Client: The target is a Ref family recombination enhancement nuclease from Spongiibacteraceae.

Target sequence: MTLVGRAPTREERLWMDRMVQVGCIVCRLYKKVYTPAEVHHLEGKVKPNAHLLTLPLCPCHHRLPGKAWVSRADGKKVFEAEFMPELDLLEITQALVEEMVLRGYLV

Starting nanobody: QVQLVESGGGLVQAGGSLRLSCAASGIIFSSYSMAWYRQDPGKQRALVARIFRNGYILYDDSVKGRFTISRDNAKNTVHLQMNSLKPEDTAVYYCNARDRRTGLNYWGQGTQVTVSS

This is the structural model for those sequences.
């Protein structure tokens, strides 16, 4: 009841908005293309820092499994075996967002 | 106390090569992503290459195929092999260490690279 996950702060919303602008991190790193992304919460929405533990994933890599690709919906272990640990993807995403903000590519 | 010390800069003719080195102390080196940045006069530092803890590497598009970043966790060093150098590569190059947990960045004092035509 009480801890259904708080609304994100302004800084957390900015982070998530910037991730959407970056696009799917898997498509960017593995296919070298931009694909519109949605926000994937690594640890759900309840934990105090939940809105910072997020990755930009396109619908296919996030929630829509298919025969020709691996989706996070196939399970965390399957996803991480195909690509890399989610925390490593987060580290790369954070560094990429920082650089793109500095270069004026993100708002 | 964190220290990053760059070396290997200098003057080289276009088409030549340089190898930059950065020695790190005061950190648990394997816990950091390491990078090289460049800075042109009057501009902000710009990422050249970053090597992550897991070995994944990001390059700026302008240096792909010409520069190679590497790290040696046993020696606490990161290197930038710079091949096929162009006058546009002239800049001060800085070593950077980023703590993934806190987001804190540590910087070296920089080393000048000058590429003559």
């Amino acid at each position: 009841m009480t801890l259904v996950g708080r609304a994100p702060t302004r800084e957390e919303r900015l982070w998530m908005d910037r991730m959407v602008q970056v696009g799917c991190i898997v498509c960017r790193l593995y296919k070298k293309v931009y694909t519109p992304a949605e926000v994937h919460h690594l640890e759900g929405k309840v934990k105090p820092n939940a809105h910072l533990l997020t990755l930009p994933l396109c619908p296919c890599h996030h929630r829509l499994p298919g025969k020709a690709w691996v989706s996070r919906a196939d399970g965390k272990k399957v996803f991480e075996a195909e690509f890399m640990p989610e925390l490593d993807l987060l580290e790369i995403t954070q560094a990429l967002v920082e650089e793109m903000v500095l270069r004026g590519y993100l708002v | 106390q964190v220290q990053l010390v760059e070396s290997g800069g200098g003057l080289v003719q276009a088409g030549g090569s340089l190898r930059l080195s950065c020695a790190a102390s005061g950190i648990i080196f394997s816990s950091y992503s390491m990078a090289w940045y460049r800075q042109d006069p009057g501009k902000q530092r710009a990422l050249v290459a970053r090597i992550f803890r897991n070995g994944y590497i990001l390059y700026d598009d302008s240096v792909k195929g010409r520069f190679t970043i590497s790290r040696d966790n046993a020696k606490n060093t990161v290197h930038l092999q710079m091949n096929s150098l162009k006058p546009e590569d002239t800049a001060v190059y800085y070593c950077n260490a980023r703590d993934r947990r806190t987001g804190l960045n540590y910087w070296g004092q920089g080393t000048q690279v000058t590429v003559s035509s």

Consultant: All structures here are computer models, and the effects on binding are predicted from them, not measured.

Client: Numbering each chain sequentially, the first round is L104I in the nanobody's CDR3. What happens?

Consultant: Leu104 has no lasting contact with the target. Computed binding is essentially unchanged, so the starting design remains the incumbent. Isoleucine makes no lasting contact either, which probably explains the tie.

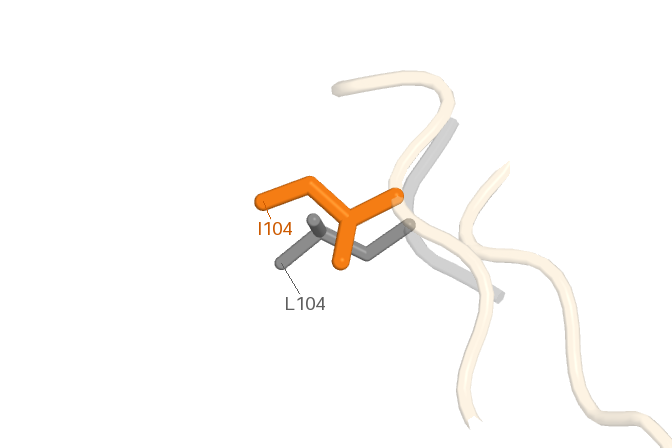
L104I, with the old side chain gray and the new one orange; target residues, blue in other close-ups, are too distant to appear. Dashes in these pictures mark polar contacts in a single prediction; a bond that most other predictions lack is treated as absent in the text.

Client: What about Y56H in CDR2?

Consultant: Tyr56 rests against the target's Leu29 and Ile92. The variant is level by the score and is not kept. Histidine touches the same pair, so a smaller aromatic ring seems able to cover this hydrophobic patch.

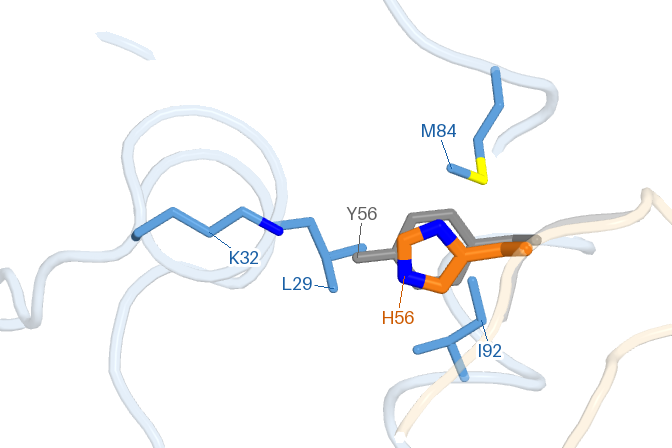
Y56H beside target residues Leu29, Lys32, Met84 and Ile92.

Client: And S31D/L58I, in CDR1 and CDR2?

Consultant: Neither Ser31 nor Leu58 consistently touches the target. The pair is predicted to improve binding and becomes the incumbent. Asp31 stays uninvolved, while Ile58 grazes target Ile92. The binder's Tyr56 gains a hydrogen bond to the target's Leu29 backbone, and binder Arg98 now meets target Ala95. The interface may settle more snugly, but neither mutation can be credited alone.

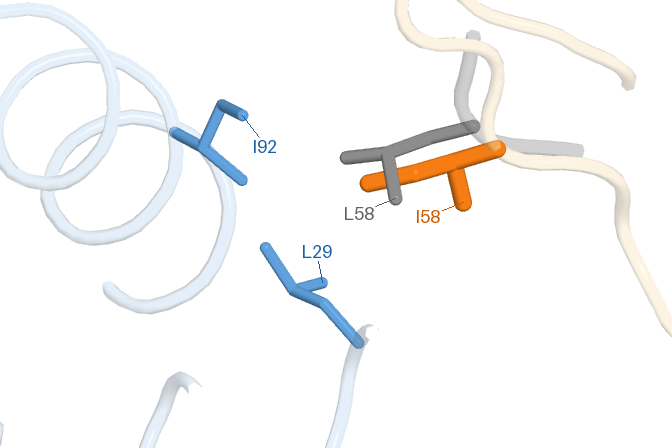
L58I with target residues Leu29 and Ile92.

Client: How does Y56W fare on that design?

Consultant: Here Tyr56 contacts the target's Leu29, Met84 and Ile92, and hydrogen-bonds to Lys32 and the Leu29 backbone. Computed binding goes down, so tyrosine stays. Tryptophan keeps the packing and adds target Tyr30, but loses both hydrogen bonds. Binder Ser33 gains a hydrogen bond to target Glu91, while binder Arg53 loses its salt bridge there and binder Tyr37 leaves target Glu99. The larger ring may shift the whole nanobody.

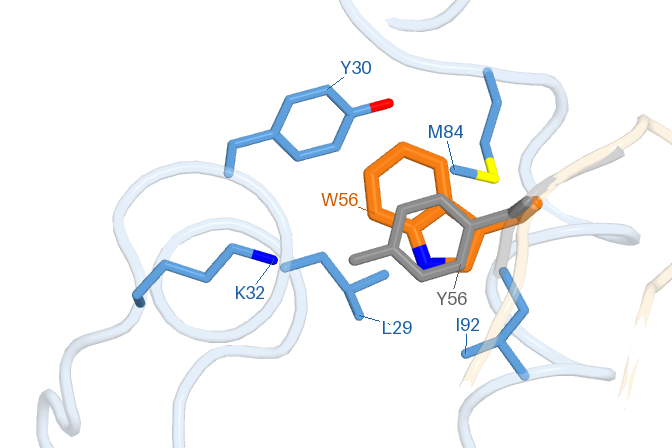
Y56W among target residues Leu29, Tyr30, Lys32, Met84 and Ile92.

Client: What does R100W do in CDR3?

Consultant: Arg100 lies against target Glu91 without forming a salt bridge. The mutation is predicted to boost binding and is carried forward. Tryptophan keeps that contact and reaches target Leu87. The added hydrophobic burial plausibly outweighs two losses: binder Tyr37's packing against target Glu99 and binder Asn54's hydrogen bond to target Asp88.

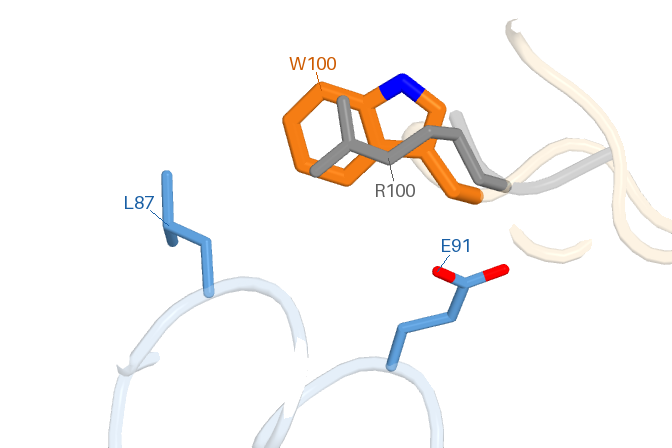
R100W next to target residues Leu87 and Glu91.

Client: And R53K in CDR2?

Consultant: Arg53 forms salt bridges with the target's Asp88 and Glu91. Predicted binding holds steady, and the incumbent stands. Lysine bridges only to Glu91, and binder Tyr56 loses its bond to target Lys32, but binder Trp100 gains the target's Gln94, Ala95 and Glu98. Keeping a positive charge beside these acids may be enough.

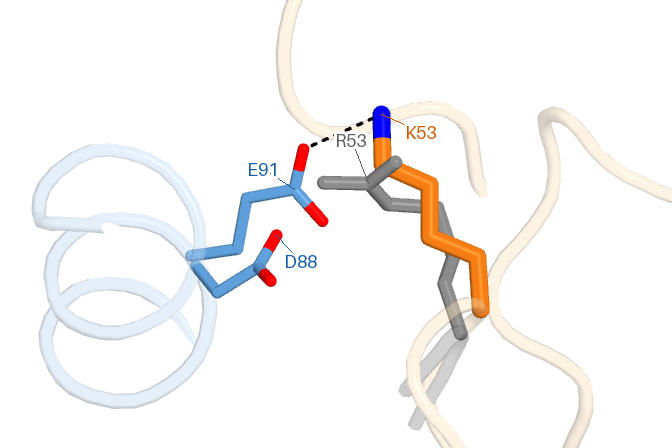
R53K with target residues Asp88 and Glu91.

Client: What comes of F52A, also in CDR2?

Consultant: Phe52 sits on a target helix, across Glu91, Ile92 and Ala95. Alanine is far inferior by the score and is dropped. The modelling finds no reliable binding arrangement, so there are no new contacts to interpret. Presumably a methyl group cannot fill the space left by the ring.

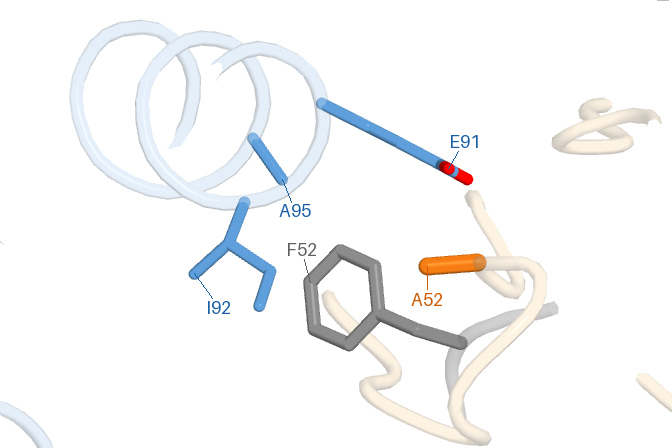
F52A with target residues Glu91, Ile92 and Ala95.

Client: How about R98L in CDR3?

Consultant: Arg98 makes a salt bridge with the target's Glu98. Leucine is predicted to impair binding severely, so arginine remains. This variant cannot be placed on the target with confidence. A likely cause is that leucine offers the carboxylate neither a charge nor a hydrogen bond.

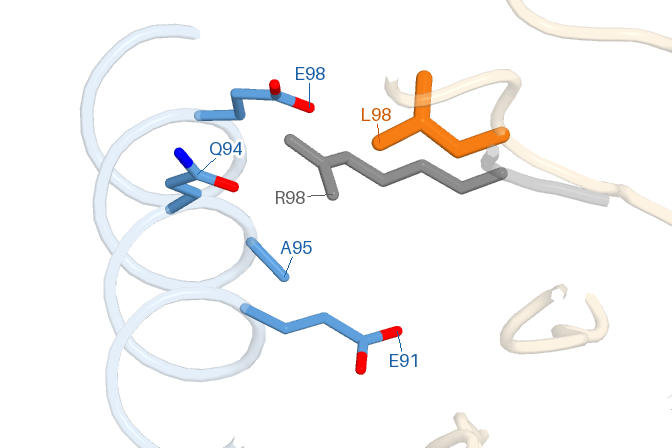
R98L, overlaid on the earlier design's pose, with target residues Glu91, Gln94, Ala95 and Glu98.

Client: And G103Y in the same loop?

Consultant: Gly103 only brushes target Glu98. Computed binding goes down sharply, and glycine is retained. Tyrosine lies against target Gln94 and hydrogen-bonds to it, and other contacts appear elsewhere. However, binder Asp60 loses its salt bridge to target Arg103, and binder Tyr56 its bond to target Lys32. Those losses may matter more, or the loop may need glycine's flexibility.

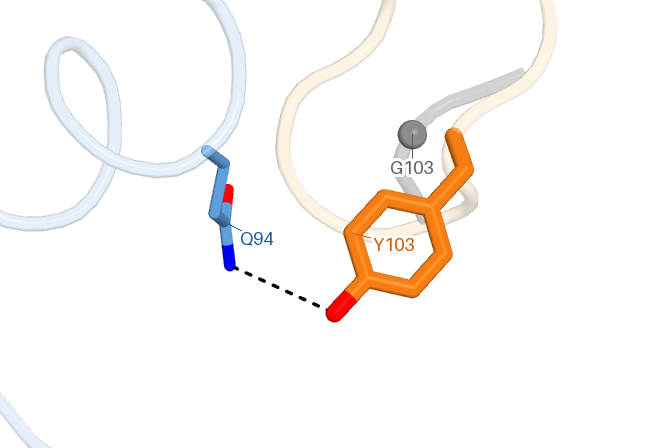
G103Y beside target residue Gln94.

Client: What does the round with N105H show?

Consultant: Asn105, in CDR3, makes only glancing contact with target Glu98. The variant is superior by the score and takes over as incumbent. Histidine hydrogen-bonds to that glutamate, and binder Tyr37 again packs against target Glu99. The ring probably puts a hydrogen-bond donor within better reach of the acid.

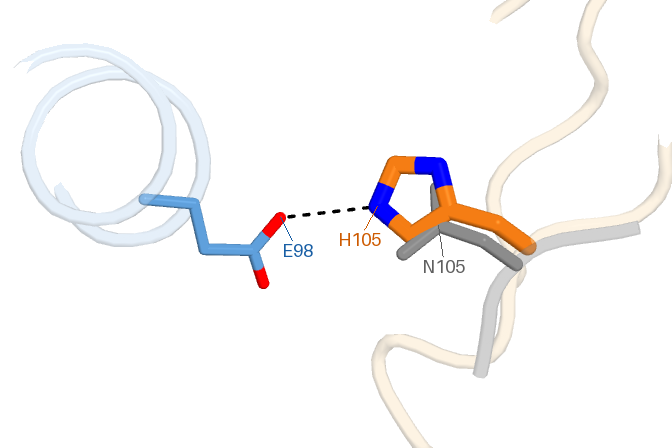
N105H beside target residue Glu98.

Client: With that in place, what about R98Q?

Consultant: Arg98 now touches target Ala95 as well as pairing with Glu98. Glutamine is predicted to diminish binding and is set aside. It hydrogen-bonds to target Glu98, but the salt bridge and Ala95 contact go, as does binder Tyr56's bond to target Lys32. Together with leucine, this suggests that a neutral donor only partly replaces a long, positive side chain.

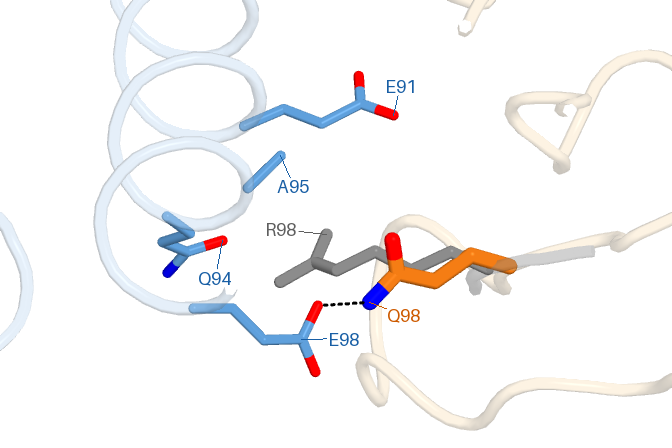
R98Q with target residues Glu91, Gln94, Ala95 and Glu98.

Client: And Y56A?

Consultant: In the incumbent, Tyr56 covers the target's Leu29 and Ile92 and hydrogen-bonds to Lys32. Alanine is inferior by the score and is not adopted. It only skims Ile92, although the backbone of binder Leu47 gains a hydrogen bond to target Arg103. Given the histidine and tryptophan results, this patch appears to suit a medium-sized ring.

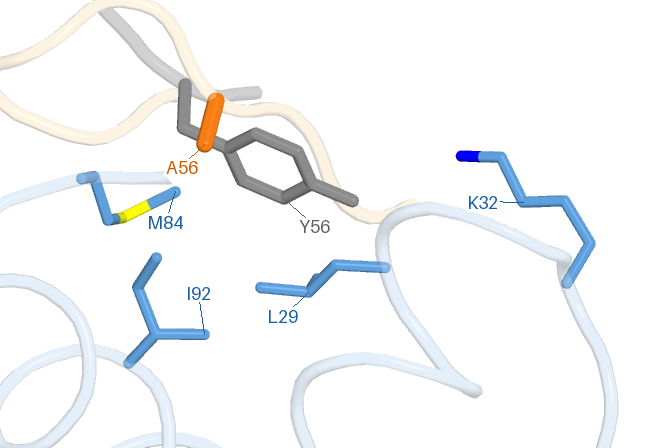
Y56A with target residues Leu29, Lys32, Met84 and Ile92.

Client: What happens with N54S in CDR2?

Consultant: Asn54 rests against target Asp88. Computed binding goes down, so asparagine stays. Serine still touches Asp88, and the only loss is binder Tyr37's packing against target Glu99. The contacts do not clearly explain this result.

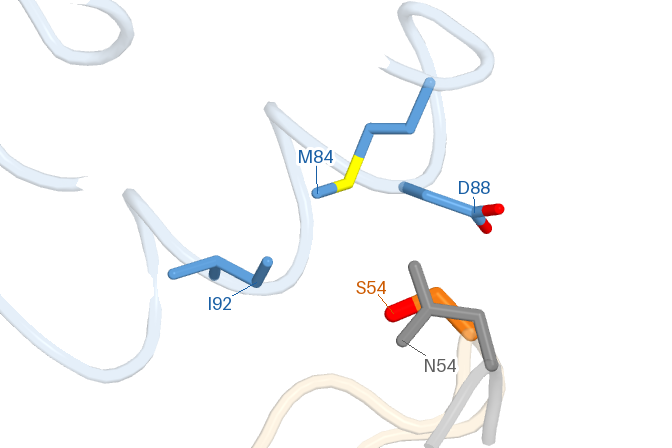
N54S near target residues Met84, Asp88 and Ile92.

Client: How does F52L compare with the incumbent?

Consultant: Phe52 still spans the target's Glu91, Ile92 and Ala95. The mutation is predicted to diminish binding greatly and is discarded. Leucine reaches the same residues, but the binder's framework residues Tyr37 and Leu47 both lose target Glu99. The flat ring may set how the nanobody sits along the helix in a way that a branched chain cannot.

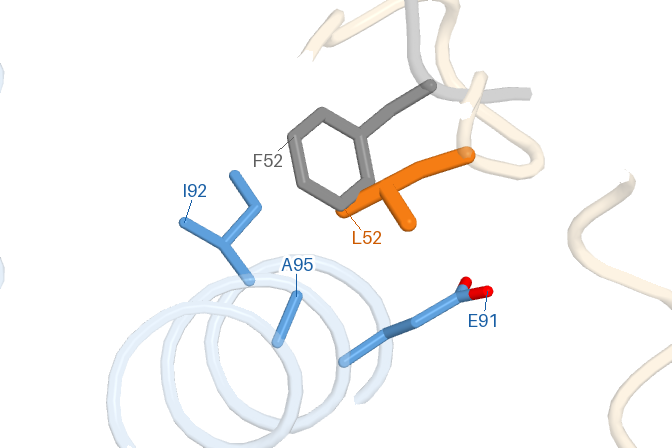
F52L against target residues Glu91, Ile92 and Ala95.

Client: And N54L?

Consultant: Asn54's partner is again target Asp88. By the score, leucine is far inferior, leaving the incumbent in place. It touches the target's Pro85 and Asp88, but binder Arg53 and Ile58 stop packing against target Glu91 and Leu96, respectively, and binder Tyr56 loses its bond to target Lys32. A greasy group beside an acid may be unfavorable and displace CDR2. Since serine also falls short, both shape and polarity seem to count.

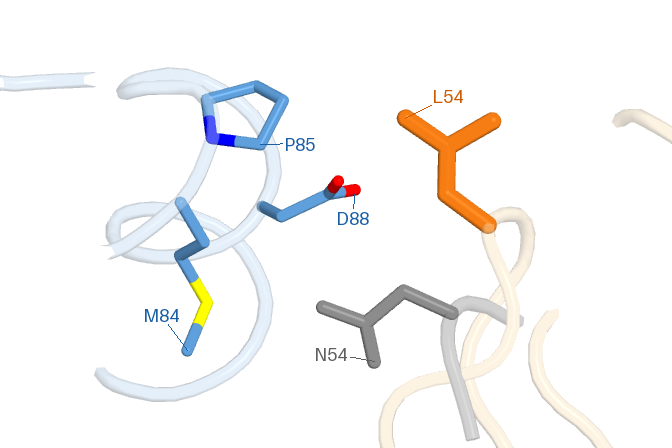
N54L near target residues Met84, Pro85 and Asp88.

Client: What about F52D?

Consultant: This replaces the ring lying over the target's Glu91, Ile92 and Ala95. Computed binding goes down steeply, so phenylalanine is kept. No dependable model of the complex emerges. Like alanine and leucine, aspartate lacks the ring, and it probably adds repulsion from the acidic helix.

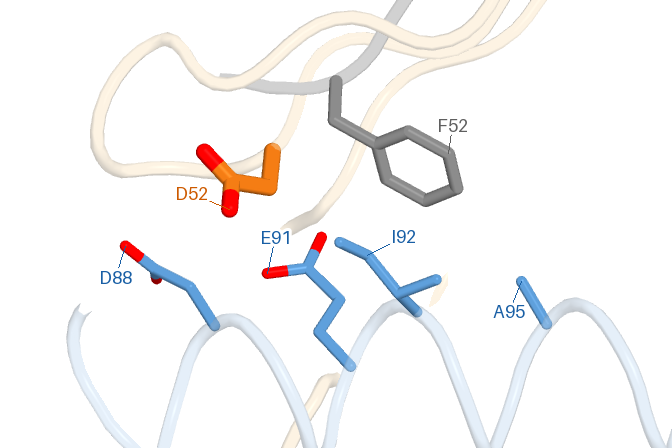
F52D with target residues Asp88, Glu91, Ile92 and Ala95.

Client: Which design is best overall?

Consultant: The one carrying S31D/L58I/R100W/N105H. Its predicted binding is far better than the starting design's, and its interface is modelled with confidence.

Final sequence: QVQLVESGGGLVQAGGSLRLSCAASGIIFSDYSMAWYRQDPGKQRALVARIFRNGYIIYDDSVKGRFTISRDNAKNTVHLQMNSLKPEDTAVYYCNARDWRTGLHYWGQGTQVTVSS

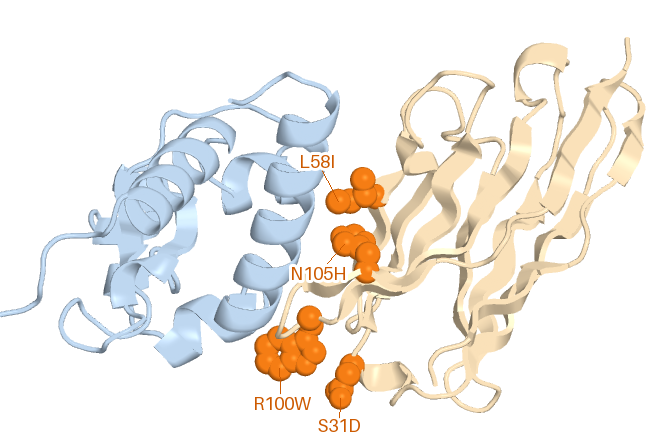
The whole final complex, with the target pale blue, the binder pale orange and the side chains that differ from the start as orange spheres.

Client: So what does this target want from a binder?

Consultant: The predictions favor aromatic rings over the nonpolar parts of its acidic helix, with positive or hydrogen-bonding groups facing the acids. On the binder, that means phenylalanine at 52 over target Ile92 and Ala95, tyrosine or histidine at 56 by target Leu29, and tryptophan at 100 reaching target Leu87.

For the target's acids, they favor arginine at 98 and histidine at 105 facing Glu98, arginine or lysine at 53 facing Glu91, and asparagine at 54 beside Asp88. The framework's Tyr37 and Leu47 meet target Glu99, and its Asp60 pairs with target Arg103, though no round tests them directly. Binder Ile58 ends up against target Leu96, but is supported only together with Asp31.

The predictions argue against removing the ring at 52, neutralizing 98, putting alanine or tryptophan at 56, using serine or leucine at 54, or replacing Gly103 with tyrosine. They also suggest judging each new contact against what the rest of the interface gives up.